The target is a bacterial acylphosphatase: MPCLHCIVEGRVQGVGFRYFAENQALALGLSGWVRNLRDGSVETEAEGPREALEQYLAALRRGPAFARVSALRETWSEAEGRLQGFRVERTL

The starting binder is a nanobody (VHH): QVQLQESGGGLVQPGGSLRLSCAASGSTISDANMGWYRQAPGKQREPVAISYADGSTGYAEPVKGRFTISRDNAQNKVYLQMNSLKPEDTAVYYCWLFDLRTDDYSWGQGTQVTVSS

Predicted complex (target, then binder):
């Protein structure tokens, strides 16, 4: 089962991005998390079927209505199946 | 603890106007982005408008030109002026606050807006 890790850059904090990401992931049945980083970016990790993860990635590239995504760095790996549900994590 | 209290909702005819108010306590809104979301029956919450701490604003496409967001930092309130209301604007409207100092967000309880003849 694949795992997707993303760093999203741009005007992505304070615009409802984490709420948007959570809603997308839950609708797609993904497990994982999303958080703000102190450098202004948003970090997320998700596990699930490849097609669902690709839809999640596409959603992150668009962002919510008030965000401006300027860059997205994606990394794919194999999930260990340890993520349960999808949650918003504290800022690092 | 941040608390948000919405008011100003109600029943209005198509083409009418309403002004929503959101009073914040436990945080100073000059250090926050604030905005409005709405949720119609059977739908997910969707963004309506945002007031950034730096004074800029943003609007969702369906409400551009009809809704205006504003803030009063002295009274710690944000407002949504809704003009030319349509039946599709019927929803619960939620005030939202993102505290730039703490990176926390808060939601109000919601206020019902119904546009019907």
């Amino acid at each position: 089962m694949p795992c997707l890790h993303c760093i999203v850059e741009g005007r992505v904090q304070g615009v409802g991005f984490r709420y948007f990401a959570e809603n997308q992931a839950l609708a797609l049945g993904l497990s994982g998390w999303v958080r703000n980083l102190r450098d202004g970016s948003v970090e997320t990790e998700a596990e699930g079927p490849r097609e669902a993860l690709e839809q999640y990635l596409a959603a992150l590239r668009r962002g919510p209505a008030f965000a401006r995504v300027s860059a997205l760095r994606e990394t794919w790996s194999e999930a260990e199946g340890r993520l349960q549900g999808f949650r918003v994590e504290r800022t690092l | 603890q941040v608390q948000l209290q919405e008011s100003g909702g109600g029943l209005v005819q198509p083409g009418g106007s309403l002004r929503l108010s959101c009073a914040a306590s436990g945080s100073t809104i000059s250090d926050a982005n604030m905005g409005w979301y709405r949720q119609a029956p059977g739908k997910q919450r969707e963004p309506v408008a945002i007031s950034y701490a730096d004074g800029s604003t943003g609007y969702a496409e369906p409400v551009k030109g009809r809704f205006t967001i504003s803030r009063d930092n002295a009274q710690n309130k944000v407002y949504l002026q809704m003009n030319s209301l349509k039946p599709e604007d019927t929803a619960v409207y939620y005030c939202w606050l993102f505290d730039l100092r703490t990176d926390d967000y808060s939601w109000g309880q919601g206020t019902q807006v119904t546009v019907s003849s």

The site comprises target loop residues Arg11, Gln13 to Gly16, Ala65, Phe66 and Thr91, helical Arg18, Tyr19 and Asn23, and strand residue Asn36. Numbering runs sequentially along each chain, without an antibody scheme. All structures and binding outcomes here are computed predictions, not assay results. Each variant is compared with the reference, the best design so far.

## Variant 1: F98L and D103E

In the binder's CDR3, Phe98 packs on target Gly14, and Asp103 hydrogen-bonds to target Thr91. F98L with D103E is predicted to make the nanobody bind worse. No reliable pose emerges, so neither change can be singled out, and the starting design remains the reference.

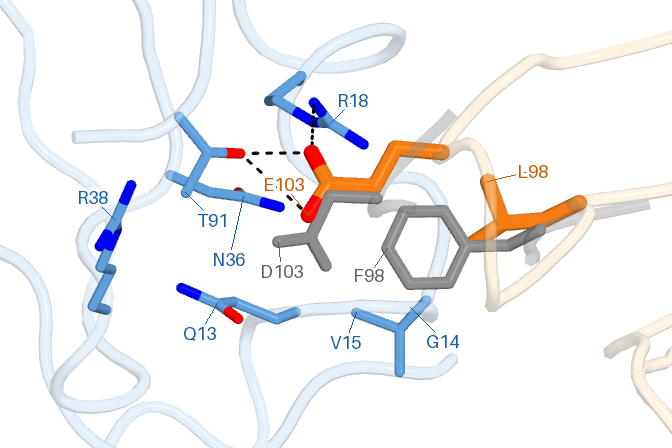
F98L and D103E near target Gly14 and Thr91, with old side chains gray, new ones orange and target residues blue. Throughout, dashed lines are the polar contacts of just the one model drawn; a bond that most other predictions lack is treated as absent in the text.

## Variant 2: Y105E

Tyr105, in CDR3, only grazes target Arg18. Y105E pushes predicted binding upward and is carried forward. Glu105 lies loosely against target Gly16, Arg18 and Tyr19, where its negative charge plausibly complements the arginine. In the framework, Arg45 gains a hydrogen bond to target Tyr19 and Pro47 packs on target Ala65, although binder Asp54 loses its salt bridge to target Arg11.

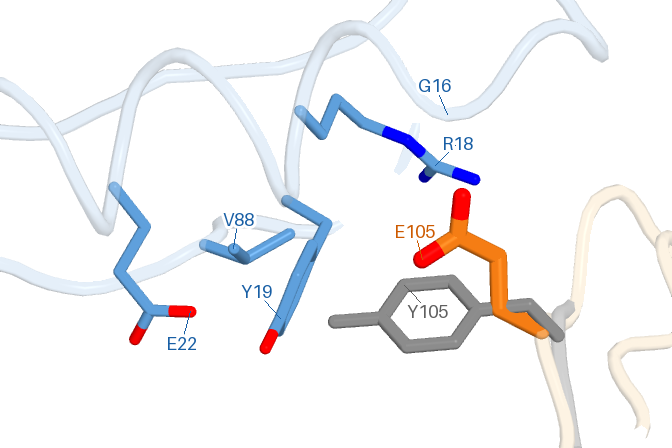
Y105E with target Gly16, Arg18 and Tyr19.

## Variant 3: I50F and F98H

Ile50, in CDR2, packs on target Phe66, and Phe98 on target Gly14. I50F with F98H renders the modelled binder less sticky toward the target. Its placement is uncertain; a bulky ring at 50 may crowd Phe66, but the histidine could equally be responsible.

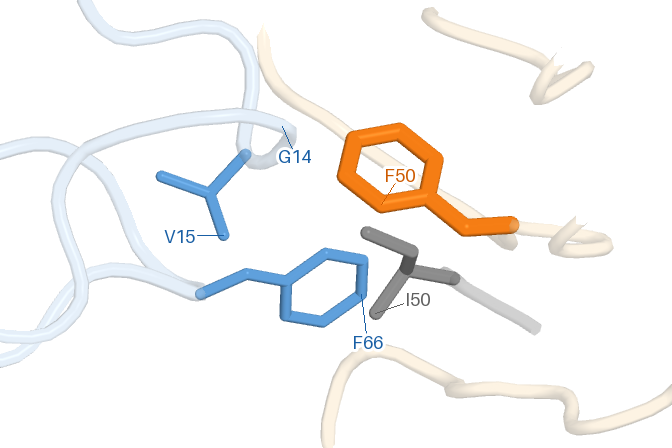
I50F with target Gly14, Val15 and Phe66.

## Variant 4: Y52D

Tyr52, in CDR2, packs on target Arg11 and hydrogen-bonds to the backbone of target Phe66. Y52D makes the nanobody bind worse in the prediction, with no dependable pose. Aspartate might pair with an arginine, but apparently cannot replace the broad packing surface of a ring here.

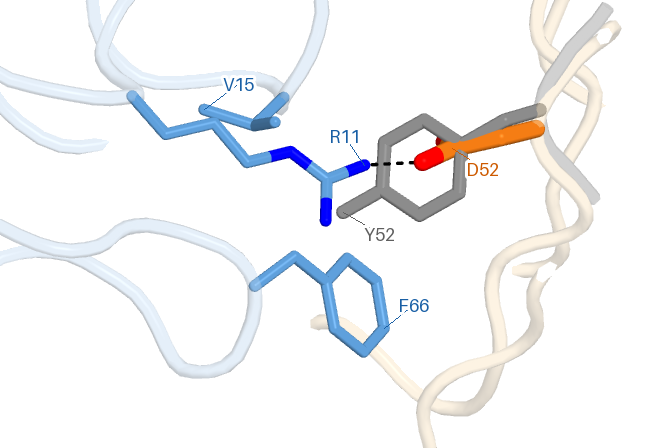
Y52D with target Arg11, Val15 and Phe66.

## Variant 5: Y52G, Y59F and D103E

Tyr52 rests on target Arg11, Tyr59 brushes target Phe66, and Asp103 hydrogen-bonds to target Thr91 and, through its backbone, to Arg18. Together, Y52G, Y59F and D103E push computed binding downward. The pose is unresolved. Losing the ring at 52 is a plausible cause, though D103E also appears in the weaker variant 1.

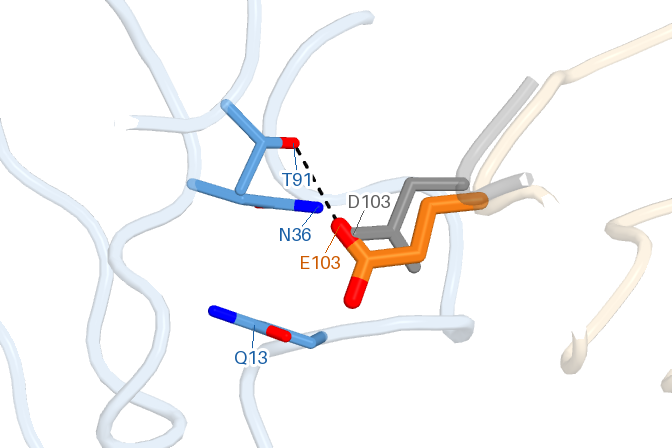
D103E with target Gln13, Asn36 and Thr91.

## Variant 6: Y52F, W96Q and D103N

Tyr52 contacts target Arg11 and Phe66, Trp96 in CDR3 covers target Gly14 to Gly16, and Asp103 bonds to target Arg18 and Thr91. Y52F, W96Q and D103N are predicted to render the binder stickier, and this becomes the reference.

The pose shifts. Phe52 packs on target Arg11 and Val15, Gln96 only skims target Gly14 and Arg18, and Asn103 hydrogen-bonds to the backbone of target Arg38. Framework Tyr37 and Gln44 reach target Gly16 and Glu22, respectively, while binder Asn33, Arg45 and Pro47 lose contacts with Gly14, Tyr19 and Ala65. The gain cannot be assigned to one change, but the hydroxyl at 52 seems dispensable.

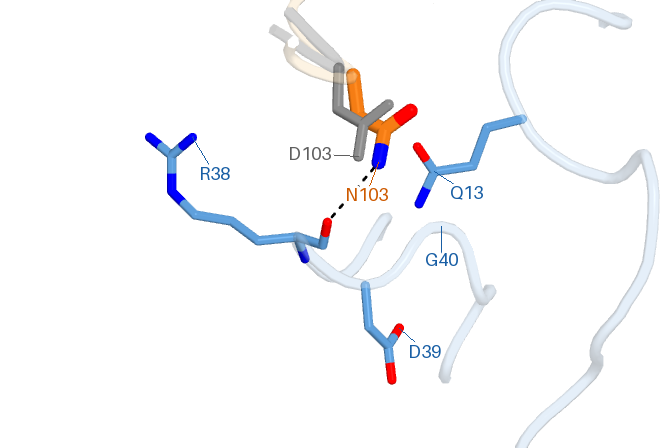
D103N near target Arg38, with the old binder laid onto the new pose.

## Variant 7: Q96W and F98D

Gln96 lightly touches target Gly14 and Arg18, while Phe98 packs on target Gln13 and Gly14. Q96W with F98D makes the modelled nanobody bind better, and both are kept.

The pose moves again. The restored Trp96 covers target Gly14 to Gly16, and Asp98 packs on Gly14 and forms a salt bridge with target Arg18. Binder Asn33 regains its bond to the Gly14 backbone, and Asn103 bonds to target Arg18 and Asn36; the new Tyr37 and Gln44 contacts disappear. Glycines leave the backbone accessible to a flat ring, so packing and charge pairing may both contribute.

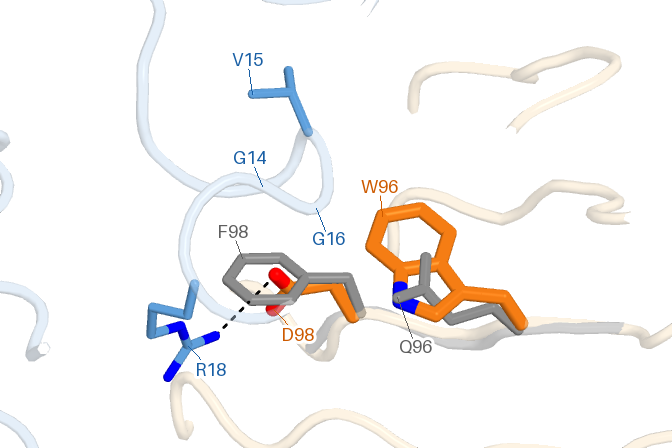
Q96W and F98D with target Gly14 to Gly16 and Arg18, the old binder laid onto the new pose.

## Variant 8: A32S and Y59M

Ala32, in CDR1, has no steady target contact, and Tyr59, in CDR2, grazes target Phe66. A32S with Y59M pushes predicted binding upward, giving a new reference. Ser32 likewise makes no lasting contact and Met59 only brushes Phe66, so the contacts do not explain the gain.

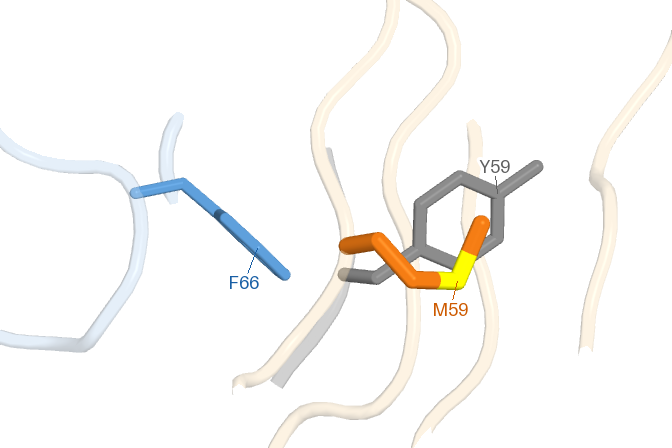
Y59M beside target Phe66.

## Variant 9: G58S and N103R

Gly58, in CDR2, lies lightly against target Phe66. Asn103 hydrogen-bonds to target Asn36 and Thr91, and through its backbone to Arg18. G58S with N103R renders the binder far less sticky in the model, with no reliable pose. A long cation may fit poorly near Arg18, though the serine's effect is not separated.

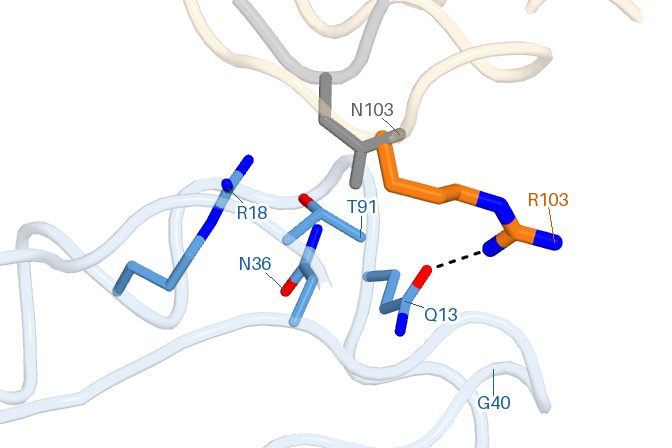
N103R with target Arg18, Asn36 and Thr91.

## Variant 10: I50P, W96L and E105T

Ile50 packs on target Phe66, Trp96 covers target Gly14 to Gly16, and Glu105 now forms a salt bridge with target Arg18. I50P, W96L and E105T are predicted to make the nanobody bind much worse. No clear pose results. The changes remove a ring and a charge, and proline may distort the binder's strand; any of these could matter.

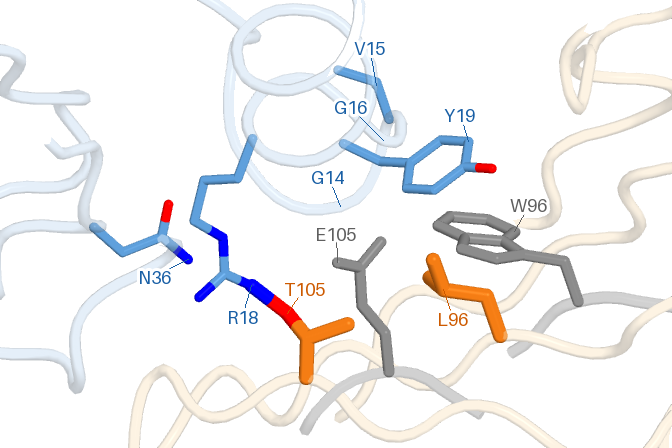
W96L and E105T with target Gly14 to Gly16 and Arg18.

## Variant 11: L100G

Leu100, in CDR3, makes only glancing contact with target Gly14. L100G pushes computed binding sharply downward. Gly100 has no steady contact, and binder Asn103 loses its hydrogen bond to target Thr91, although Asp98 gains one to the Gly14 backbone. Glycine's flexibility may loosen the loop that positions Asn103.

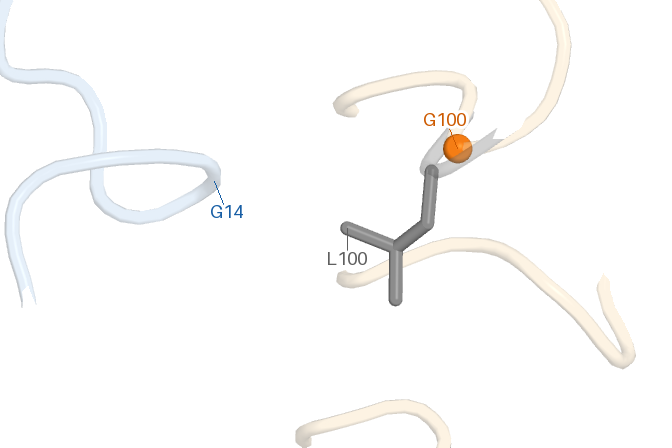
L100G beside target Gly14.

## Variant 12: F52R and G58R

Phe52 packs on target Arg11 and Val15, and Gly58 skims target Phe66. F52R with G58R renders the modelled binder much less sticky, and its placement becomes uncertain. Added positive charge near Arg11, loss of the ring and crowding at 58 are all possible causes.

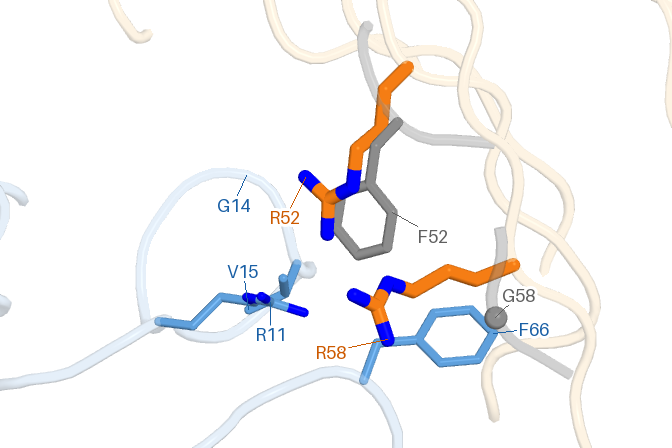
F52R and G58R with target Arg11, Val15 and Phe66.

## Variant 13: G58T, W96G and N103Q

Gly58 borders target Phe66, Trp96 lies across target Gly14 to Gly16, and Asn103 bonds to target Arg18, Asn36 and Thr91. G58T, W96G and N103Q make predicted binding far worse, with no trustworthy pose. Glycine may leave a cavity at 96, and glutamine may overreach at 103. Since variant 6 improves without Trp96, its loss alone is not a certain explanation.

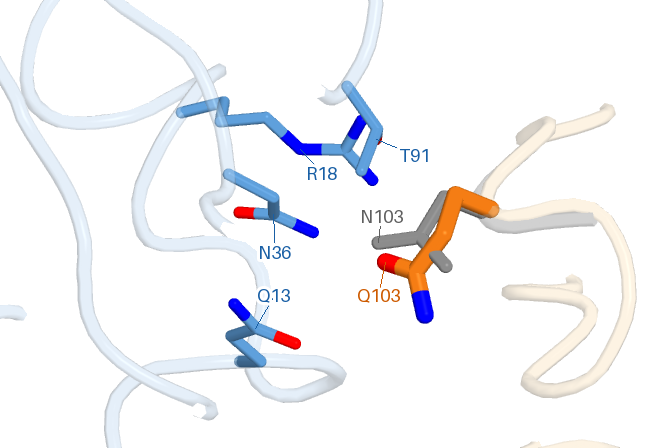
N103Q with target Arg18, Asn36 and Thr91, the variant laid onto the reference pose.

## Variant 14: D98F, N103D and E105S

Asp98 and Glu105 form salt bridges with target Arg18, while Asn103 bonds to target Asn36 and Thr91. D98F, N103D and E105S push modelled binding downward. Phe98 still packs on target Gly14, and Ser105 only grazes Arg18. Asp103 keeps the hydrogen bonds and makes its own salt bridge to Arg18, which apparently does not compensate for those lost.

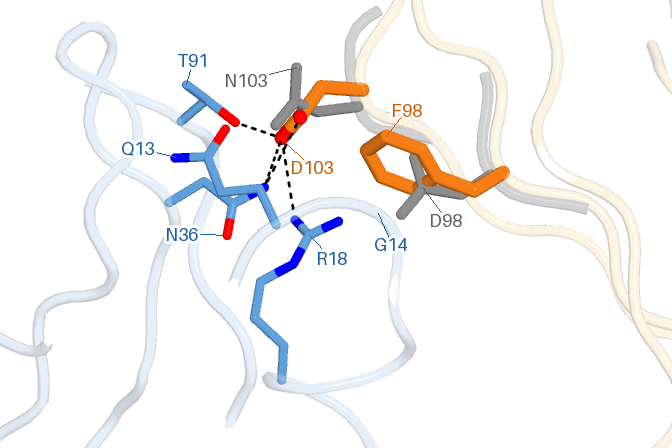
D98F and N103D with target Gly14, Arg18, Asn36 and Thr91.

## Variant 15: N33S and N103T

Asn33, in CDR1, hydrogen-bonds to the backbone of target Gly14, and Asn103 to target Asn36 and Thr91. N33S with N103T is predicted to render the binder far less sticky. Ser33 keeps its bond and packs on Gly14. Thr103 retains the backbone bond to target Arg18 and packing on Thr91, but loses the bonds to Asn36 and Thr91, and binder Glu105 loses its salt bridge. This points toward position 103, without isolating it.

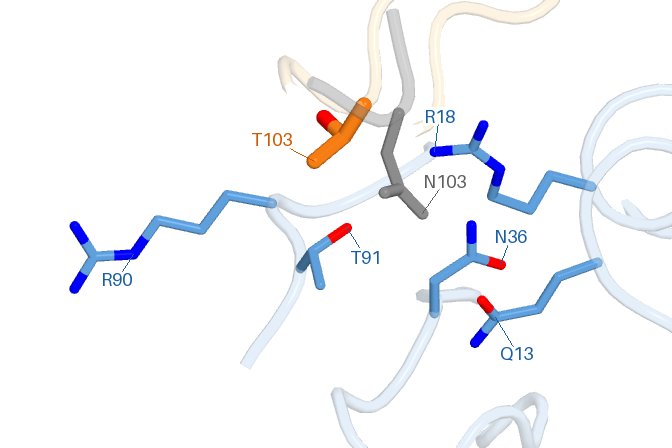
N103T with target Arg18, Asn36 and Thr91.

## Variant 16: I50V

Ile50 packs on target Phe66. I50V makes the nanobody bind much worse in the prediction. Val50 still packs there, and binder Arg45 and Asp98 gain hydrogen bonds to target Tyr19 and the Gly14 backbone, but Asn103 loses its bond to target Thr91. The shorter side chain may seat the binder differently, though the contacts hardly explain so large a loss.

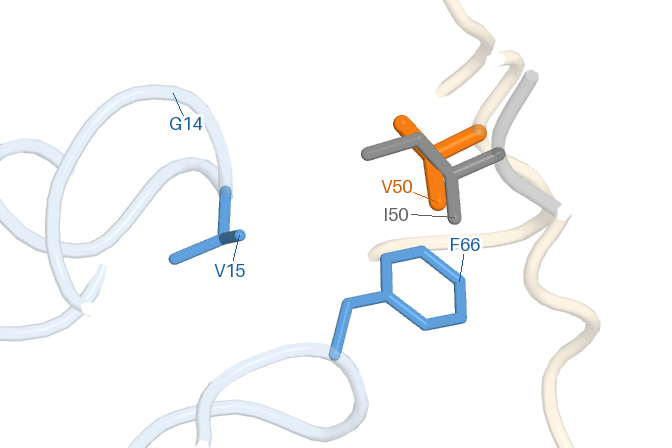
I50V with target Gly14, Val15 and Phe66.

## Variant 17: F52L and D98F

Phe52 packs on target Arg11 and Val15, and Asp98 pairs with target Arg18. F52L with D98F pushes predicted binding steeply downward. Leu52 only brushes Arg11, Phe98 packs on target Gly14 without a salt bridge, and binder Asn103 loses its bonds to target Asn36 and Thr91. Weaker packing and lost charge pairing probably both contribute.

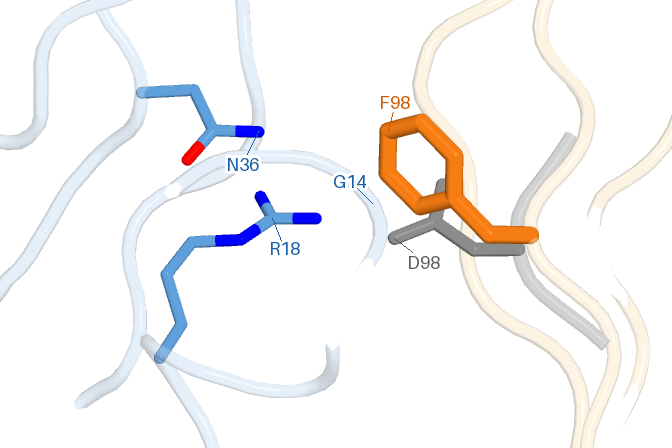
D98F with target Gly14, Arg18 and Asn36.

## The final design and its target

Variant 8 is the best design overall, with a confidently modelled interface and far better predicted binding than the start. It carries A32S, Y52F, Y59M, F98D, D103N and Y105E.

Its sequence is: QVQLQESGGGLVQPGGSLRLSCAASGSTISDSNMGWYRQAPGKQREPVAISFADGSTGMAEPVKGRFTISRDNAQNKVYLQMNSLKPEDTAVYYCWLDDLRTNDESWGQGTQVTVSS

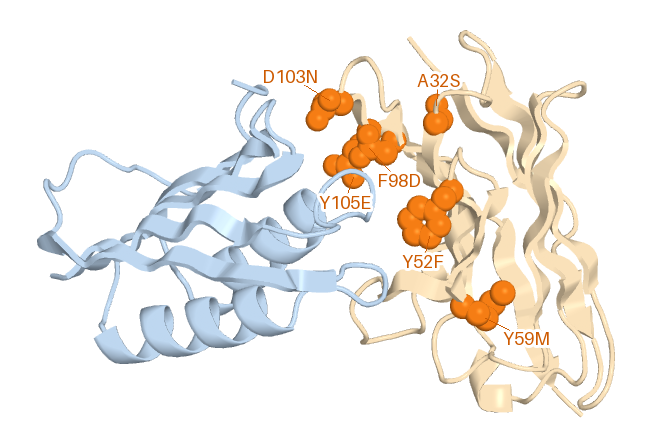
The final complex, with the target pale blue, the binder pale orange and side chains that differ from the start as orange spheres.

The predictions favor broad packing on the target's loops: Trp96 over Gly14 to Gly16, Phe52 against Arg11 and Val15, and Ile50 with Pro47 on Phe66. Binder Asn33 bonds to the Gly14 backbone, while framework Tyr37, Arg45 and Trp107 pack on target Tyr19. Around target Arg18, the predictions favor acidic side chains at 98 and 105, with a short polar residue at 103, preferably asparagine, reaching target Asn36 and Thr91.

Single changes argue against shortening Ile50, placing aspartate at 52 or putting glycine at 100. Combined changes suggest, less firmly, avoiding other nonaromatic residues at 52, side chains at 58, longer residues at 103, and added positive charge near the target's arginines.